User: The target is an acyl-CoA thioesterase from Neomegalonema.

Target sequence: MAYETKRRLAFGDADPSGAAYFPSYLHLLVGVVEEFFAELGWPWADLERDHGLILPTARIEVHFLRPGFPRDALTFRLKAAKVGANFLELRHEVRRGEDLLWAAEQTLVPASIETRRGAAWPEGLRLALERAQEA

Starting minibinder: SMTIVIENEFTEDFDISEVPITVTDGDKIYEASATVVFDWEGKKKSKKVRYKFDDGKTLEAIISYDDYGEVLVDVYLYN

The two are predicted to dock like this:
């Protein structure tokens, strides 16, 4: 089952053409992904504080299909497409009603602040991610 | 429609990484690469790099850091 949340595009999300653009969607996406982790019981602040982990994006592929404009009410959908021991593949869709505006494929990898290297998910988080994938 | 692909080529120590950037706009493909230095101490400032192509397009990449020190790469393609 996909995680779903809503946002409204702000006036400041538009570029000079008046349409929302890549950095605005990326900024909103970061918040949506953090909310997903918080919903699992693993907010990013706790990952940093208690486990010394941050979540770099190893890859993102973004498809811009239709423009979004200020005041558009957007539905963000996120699902865990693949869960590995040391990576997570997410798929994102952003819709205005039935119109798909934006889609992305994103790979997150946990990295240790202490070692400055890639790390495995804490076991509890890996299990939570796998349960979210199956739902 | 437009597709943007950003890939971080991880090193074992996450200190310096090459980040290939590919923008597909219709049948045109624009390729660039940015060098990213990870901000483990929360002290790095954003930077901007530009690539100009033969058709007059410019690809601009802005590398910044969020409150958690995570690297963000923003990409623009314009005339």
């Amino acid at each position: 089952m996909a995680y779903e949340t809503k946002r409204r595009l702000a006036f400041g999300d538009a570029d000079p053409s008046g349409a929302a653009y890549f950095p605005s969607y990326l900024h909103l996406l970061v918040g949506v992904v953090e909310e997903f982790f918080a919903e699992l019981g693993w907010p990013w602040a706790d990952l940093e504080r208690d486990h010394g982990l941050i979540l770099p994006t190893a890859r993102i592929e973004v498809h811009f299909l239709r423009p979004g404009f200020p005041r558009d009410a957007l539905t963000f959908r996120l699902k865990a497409a693949k869960v590995g021991a040391n990576f997570l593949e997410l798929r994102h869709e952003v819709r205005r009603g039935e119109d798909l505006l934006w889609a992305a494929e994103q790979t997150l990898v946990p990295a240790s602040i202490e070692t400055r290297r890639g790390a495995a998910w804490p076991e509890g988080l890996r299990l939570a991610l796998e349960r979210a994938q199956e739902a | 429609s437009m597709t943007i692909v950003i890939e971080n080529e991880f090193t074992e120590d996450f200190d310096i990484s090459e980040v290939p950037i590919t923008v597909t706009d219709g049948d045109k493909i624009y390729e660039a690469s940015a060098t990213v230095v990870f901000d483990w101490e929360g002290k790095k400032k954003s930077k901007k790099v530009r690539y100009k192509f033969d058709d007059g397009k410019t690809l601009e990449a802005i590398i910044s850091y969020d409150d958690y020190g995570e690297v963000l790469v923003d990409v623009y393609l314009y005339n």

The structures and binding outcomes here are all predictions, with no experimental measurements behind them.

What happens when the binder takes the swaps D15T and S17A?

Reply: The modelled interaction gets stronger, and this variant becomes the running best. The binder's loop residue D15 only grazes target R116, while T15 has no lasting contact, nor does strand position 17 before or after. Binder F14 gains packing on target P56 as binder F38 loses it, but the contacts don't clearly explain the improvement.

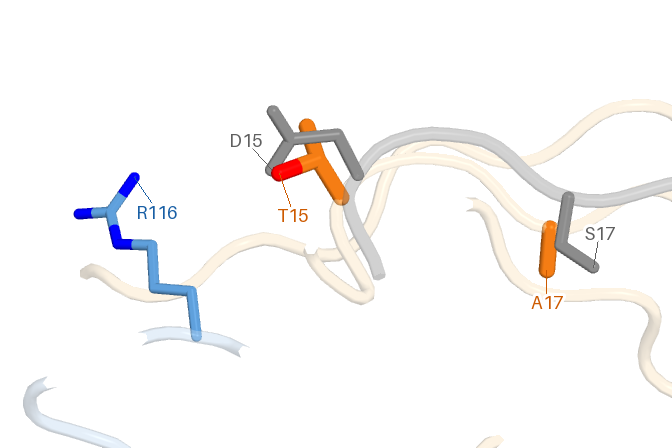
D15T and S17A with target R116, showing old side chains in gray, new ones in orange and target residues in blue. Only one of the repeated predictions is pictured each time, with dashes for its possible hydrogen bonds; the description keeps to bonds found in a majority of the models.

User: What about I4L with I6F?

Reply: The modelled interaction gets much weaker. Both isoleucines sit in the binder's first strand, resting against target F22 while their backbones hydrogen-bond to target V62 and I60. The variant has no reliable placement. Since both replacements are hydrophobic, shape probably matters here.

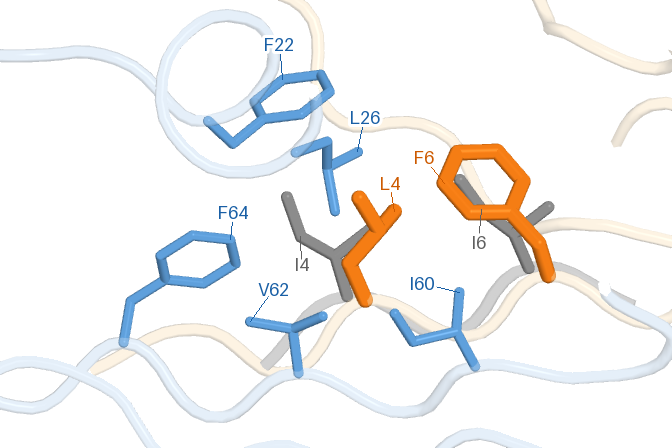
I4L and I6F with target F22, L26, I60, V62 and F64.

User: And I4Y with D13T?

Reply: Again the modelled interaction is far weaker, and the binder's position becomes uncertain. Tyrosine may fit poorly where I4 meets target F22 and F64. Loop residue D13 only brushes target R116 and R117, though its swap cannot be ruled out as a cause.

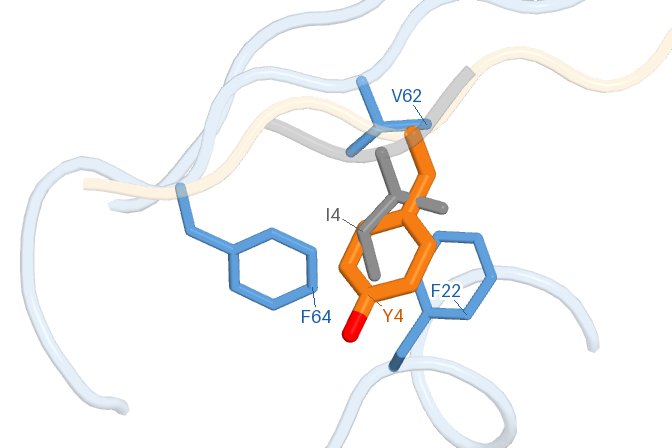
I4Y with target F22, V62 and F64.

User: How do F38H, E70A, L72S and V73I fare together?

Reply: They weaken the modelled interaction greatly. H38 keeps the loop's contact with target I54, but in the sixth strand A70 loses the glutamate's hydrogen bonds to target T57. S72 gives up light contact with target H27 and V30, and I73 still only skims target L26. Loosening that strand is a plausible cause.

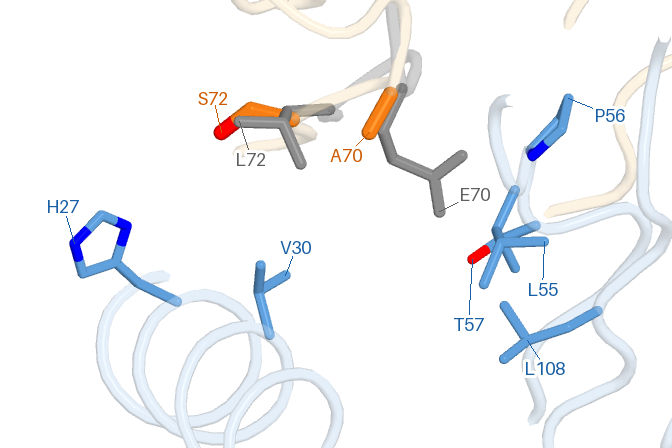
E70A and L72S with target H27, V30, P56, T57 and nearby residues.

User: What do I6Y, F10L, D13N and E70S do?

Reply: The modelled interaction becomes much weaker, with no dependable bound structure. In the running best, I6 lies against target F22 and I60, F10 covers target P56, and E70 hydrogen-bonds to target T57. All these side chains change at once, so the blame cannot be divided.

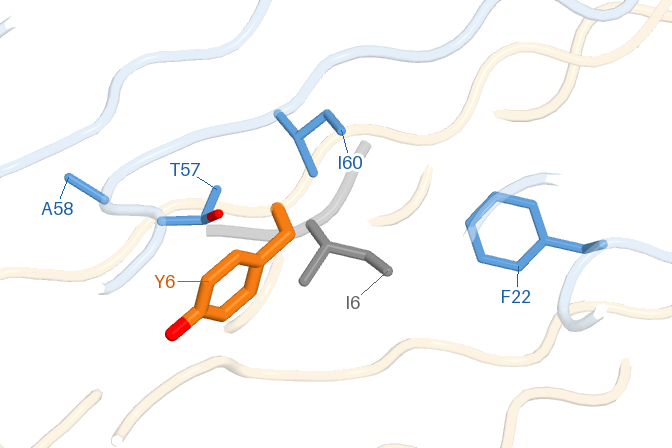
I6Y with target F22, T57, A58 and I60.

User: Suppose the swaps are T3R and F14I.

Reply: The result is a far weaker modelled interaction and no trustworthy pose. T3 normally touches target E61 and hydrogen-bonds to target H63. F14 reaches from a loop into a patch formed by target P56, V109, A111 and R116 through G118. Isoleucine may not fill the ring's space, and arginine could also disturb the first strand.

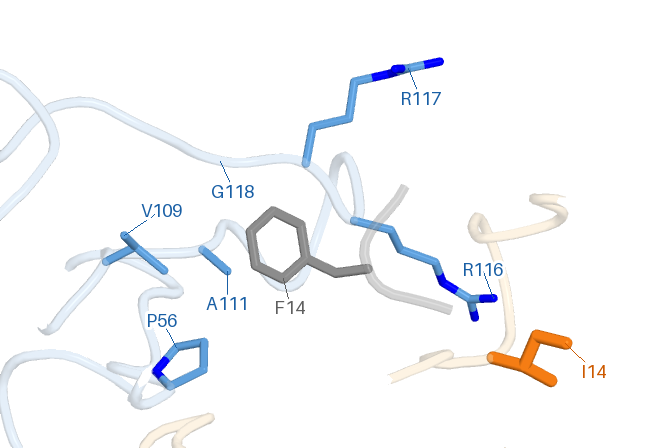
F14I, laid onto the earlier design's pose, with target P56, V109, A111 and R116 through G118.

User: What comes of S1A, T3S, I6R and D13S?

Reply: This variant's modelled interaction is much weaker too, and its docking is unresolved. S1 and D13 are peripheral, whereas T3 and I6 lie along the paired strand. I6R is the likeliest problem, since it puts a charge beside the target's nonpolar F22 and I60.

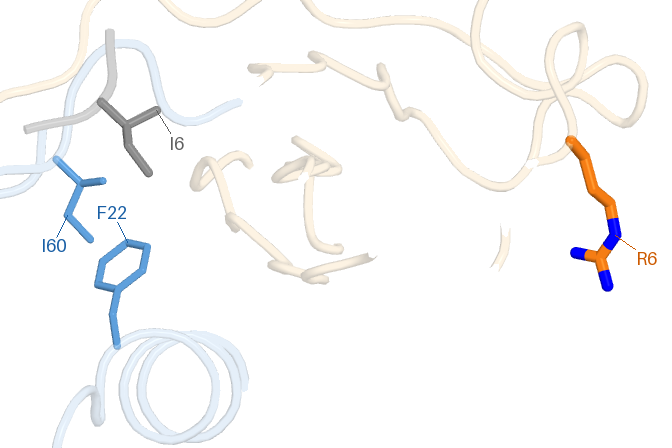
I6R, laid onto the earlier design's pose, with target F22 and I60.

User: How about S1H, I4G, F14L and V75I?

Reply: The modelled interaction weakens sharply, leaving no clear placement from which to read new contacts. Glycine removes the side chain facing target F22 and F64 and makes the strand more flexible. Leucine replaces the binder's F14 ring, and I75 adds bulk where valine meets target F22. Any of these could contribute.

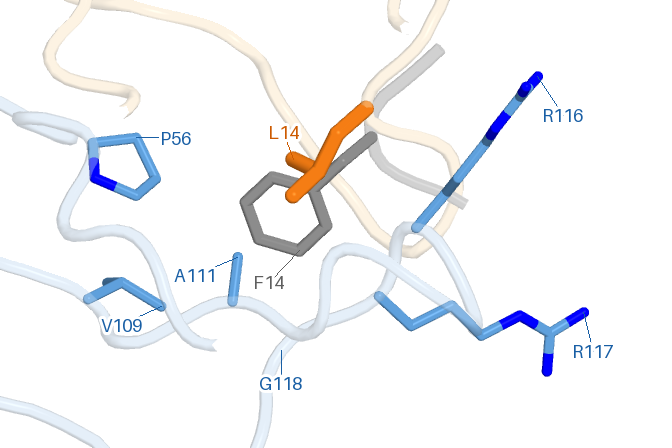
F14L with target P56, V109, A111 and R116 through G118.

User: What if the binder takes I4V, Y68R, E70I and V71L?

Reply: Its modelled interaction gets far weaker. V4 keeps the backbone bond to target V62 and contact with target F22, but no longer reaches target F64. R68 retains target W44 and loses target A45. I70 trades hydrogen bonds with target T57 for packing on that same W44, and L71 just grazes the threonine. No single swap stands out.

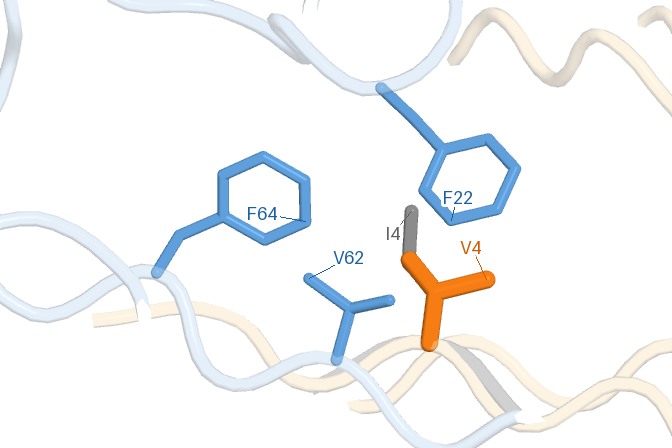
I4V with target F22, V62 and F64.

User: And Y68W plus L72E?

Reply: The modelled interaction gets weaker, although W68 adds target E48 to the tyrosine's contacts with target W44 and A45. E72 brings a charge near target L26, which may be unfavorable, and binder F14 loses its backbone hydrogen bond to target R116. The running best still carries only D15T and S17A.

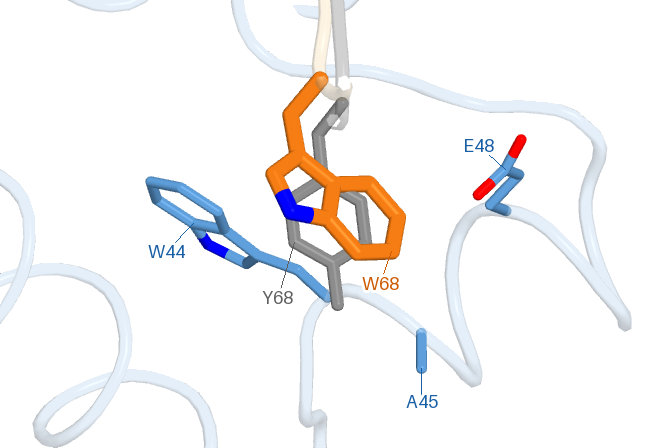
Y68W with target W44, A45 and E48.

User: What is the effect of V5I and P20I?

Reply: They strengthen the modelled interaction, and both enter the running best. I5 lies against target E61 as valine does, and position 20 stays clear of the target. The contacts offer no explanation, and binder F14 even loses its backbone bond to target R116. Isoleucine may suit the binder's second strand better than proline does.

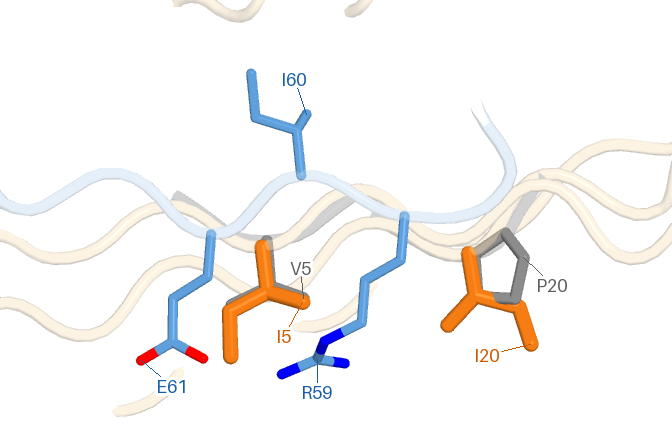
V5I and P20I with target R59, I60 and E61.

User: From there, what about N8P and V36A?

Reply: That pair makes the modelled interaction weaker. In the first strand, N8 hydrogen-bonds to the backbones of target T57 and A58. Proline still touches A58 but loses those bonds, plausibly because it lacks both a backbone NH and a side-chain amide. Position 36 is off the interface, so any effect there is probably indirect.

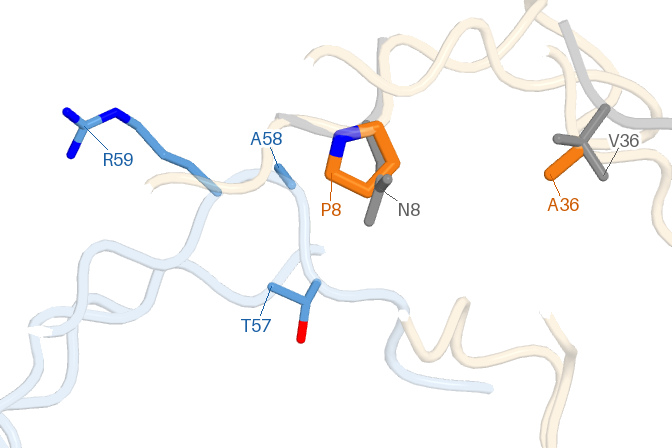
N8P and V36A with target T57, A58 and R59.

User: How does a variant with I4V, I5T, Y68R and E70I compare?

Reply: The modelled interaction is essentially unchanged, so the running best stays. V4 reaches both target F22 and F64, T5 shifts from target E61 to R59, and R68 forms a salt bridge with target E48. I70 loses the hydrogen bond to target T57. I4V, Y68R and E70I also appear in the much poorer variant containing V71L, which casts suspicion on that swap, although positions 5 and 20 differ too.

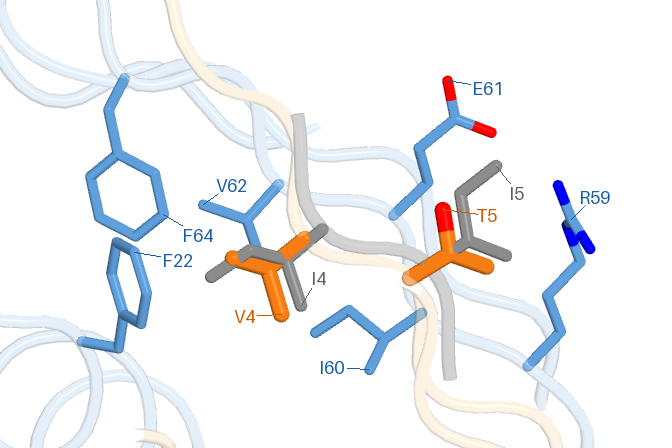
I4V and I5T with target F22, R59 through V62, and F64.

User: What happens with I4D and I6F?

Reply: The modelled interaction weakens, and the binder shifts position. D4 leaves target F22 and V62 and merely brushes target N86, while F6 moves onto target F87, T107 and V109. The first strand's backbone bonds to target I60, V62 and F64 disappear. Aspartate probably suits the aromatic patch poorly, and a new salt bridge from binder E18 to target R59 does not appear to compensate.

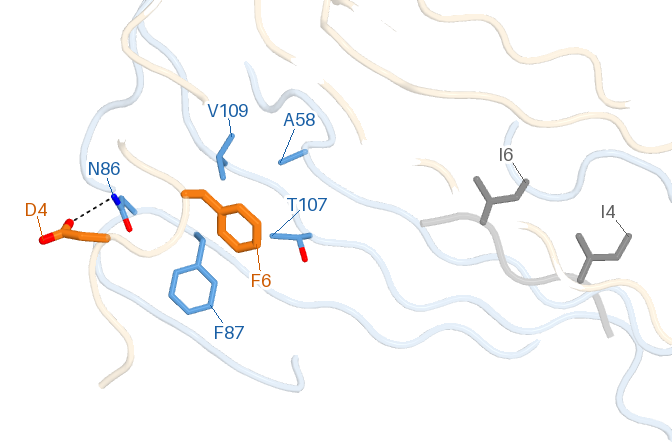
I6F and I4D, with the old binder laid onto the new pose, beside target A58, N86, F87, T107 and V109.

User: And W40F, E41D, E70N and V73A?

Reply: The modelled interaction gets stronger, making this the running best. F40 keeps the tryptophan's contacts with target I54, S112, I113 and R116 and adds target A111. N70 gives up the hydrogen bond to target T57 and settles against target V30 and W44. D41 has no stable contact, and A73 only light ones.

Nearby, binder Y68 and G69 gain backbone hydrogen bonds to target L55 and T57, and binder V71 packs against that threonine. The smaller side chains may let this edge sit closer, but the credit belongs to the group.

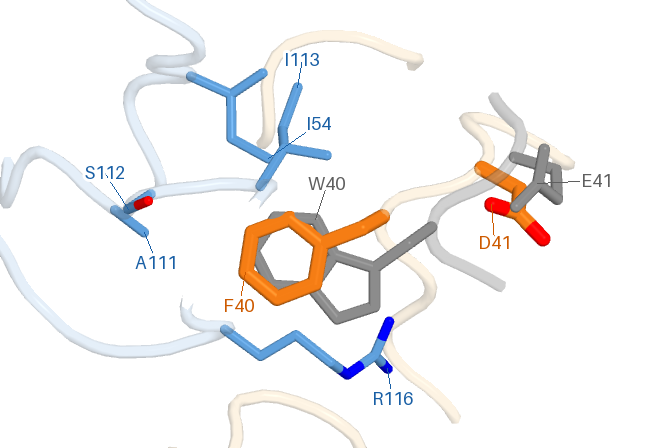
W40F and E41D with target I54, A111, S112, I113 and R116.

User: What do I5L, F14N, N70V and D74L change?

Reply: They leave the modelled interaction much weaker. L5 still meets target R59 and E61, and L74 target P23, while V70 keeps target W44 but loses target V30. N14 hydrogen-bonds to the backbone of target R116 yet abandons the ring's packing on target P56, V109, A111, R117 and G118. That loss is the likeliest cause, consistent with the other variants replacing F14, though none changes it alone.

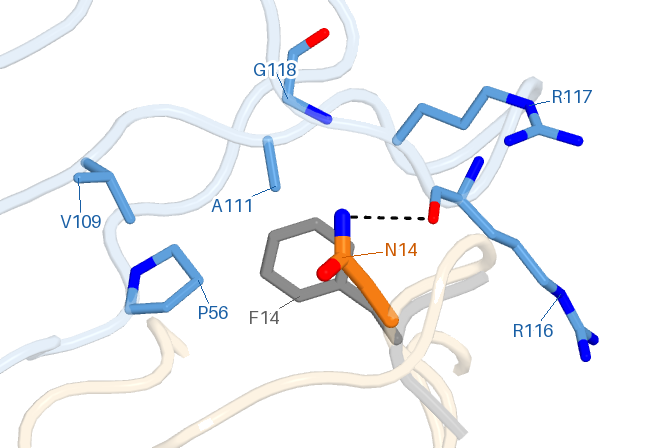
F14N with target P56, V109, A111 and R116 through G118.

User: How about N8P with F40W?

Reply: The modelled interaction comes out weaker, and neither swap is kept. W40 touches the same target residues as F40, whereas P8 again loses the hydrogen bonds to target T57 and A58. This points toward proline, without excluding a cost from the larger ring.

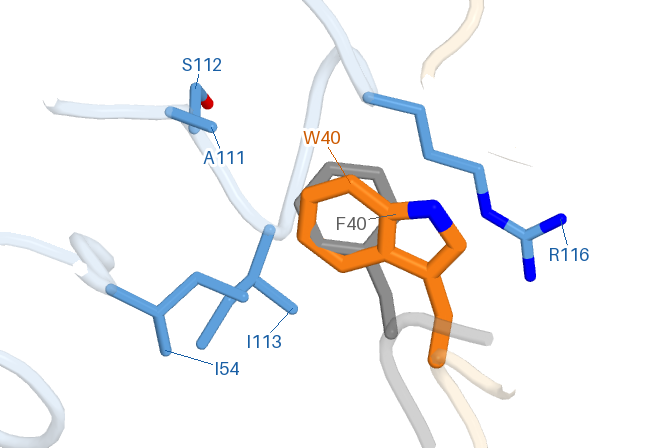
F40W with target I54, A111, S112, I113 and R116.

User: Which design is best overall, and what does this target want from a binder?

Reply: The best carries V5I, D15T, S17A, P20I, W40F, E41D, E70N and V73A, and its modelled interaction is far stronger than the starting design's.

Its sequence: SMTIIIENEFTEDFTIAEVIITVTDGDKIYEASATVVFDFDGKKKSKKVRYKFDDGKTLEAIISYDDYGNVLADVYLYN

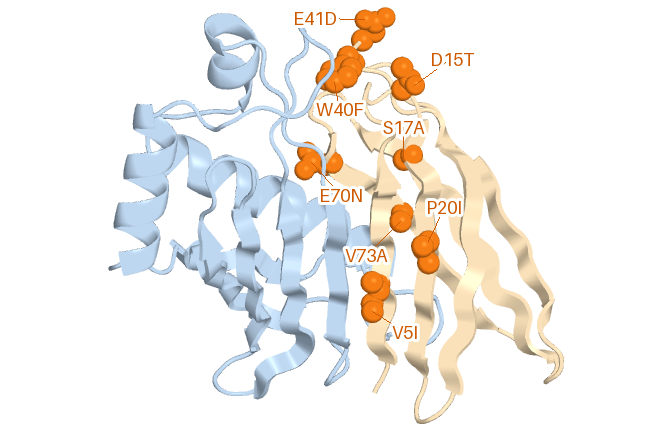
The whole final complex, with the target pale blue, the binder pale orange and side chains that differ from the start as orange spheres.

The predictions favor a first strand whose backbone pairs, through binder positions 2, 4, 6 and 8, with target F64, V62, I60 and A58. Beside target F22 they favor beta-branched hydrophobic side chains: isoleucine at 4 and 6, with valine tolerable at 4 in one setting. Polar partners complete the strand, with binder T3 bonding to target H63, E7 to target R59, and N8 to the target backbone.

In the binder's loops, they favor phenylalanine at 14, over target P56, V109 and A111, and at 40, against target I54 and I113. Binder Y68 through V71 supplies a further foothold, combining backbone bonds to target L55 and T57 with packing around target W44, and the best design has a compact, neutral asparagine at 70.

The predictions argue against charges or aromatic rings at 4 and 6, glycine at 4, proline at 8, and losing the ring at 14. Because every variant combines swaps, these preferences for individual positions remain inferences.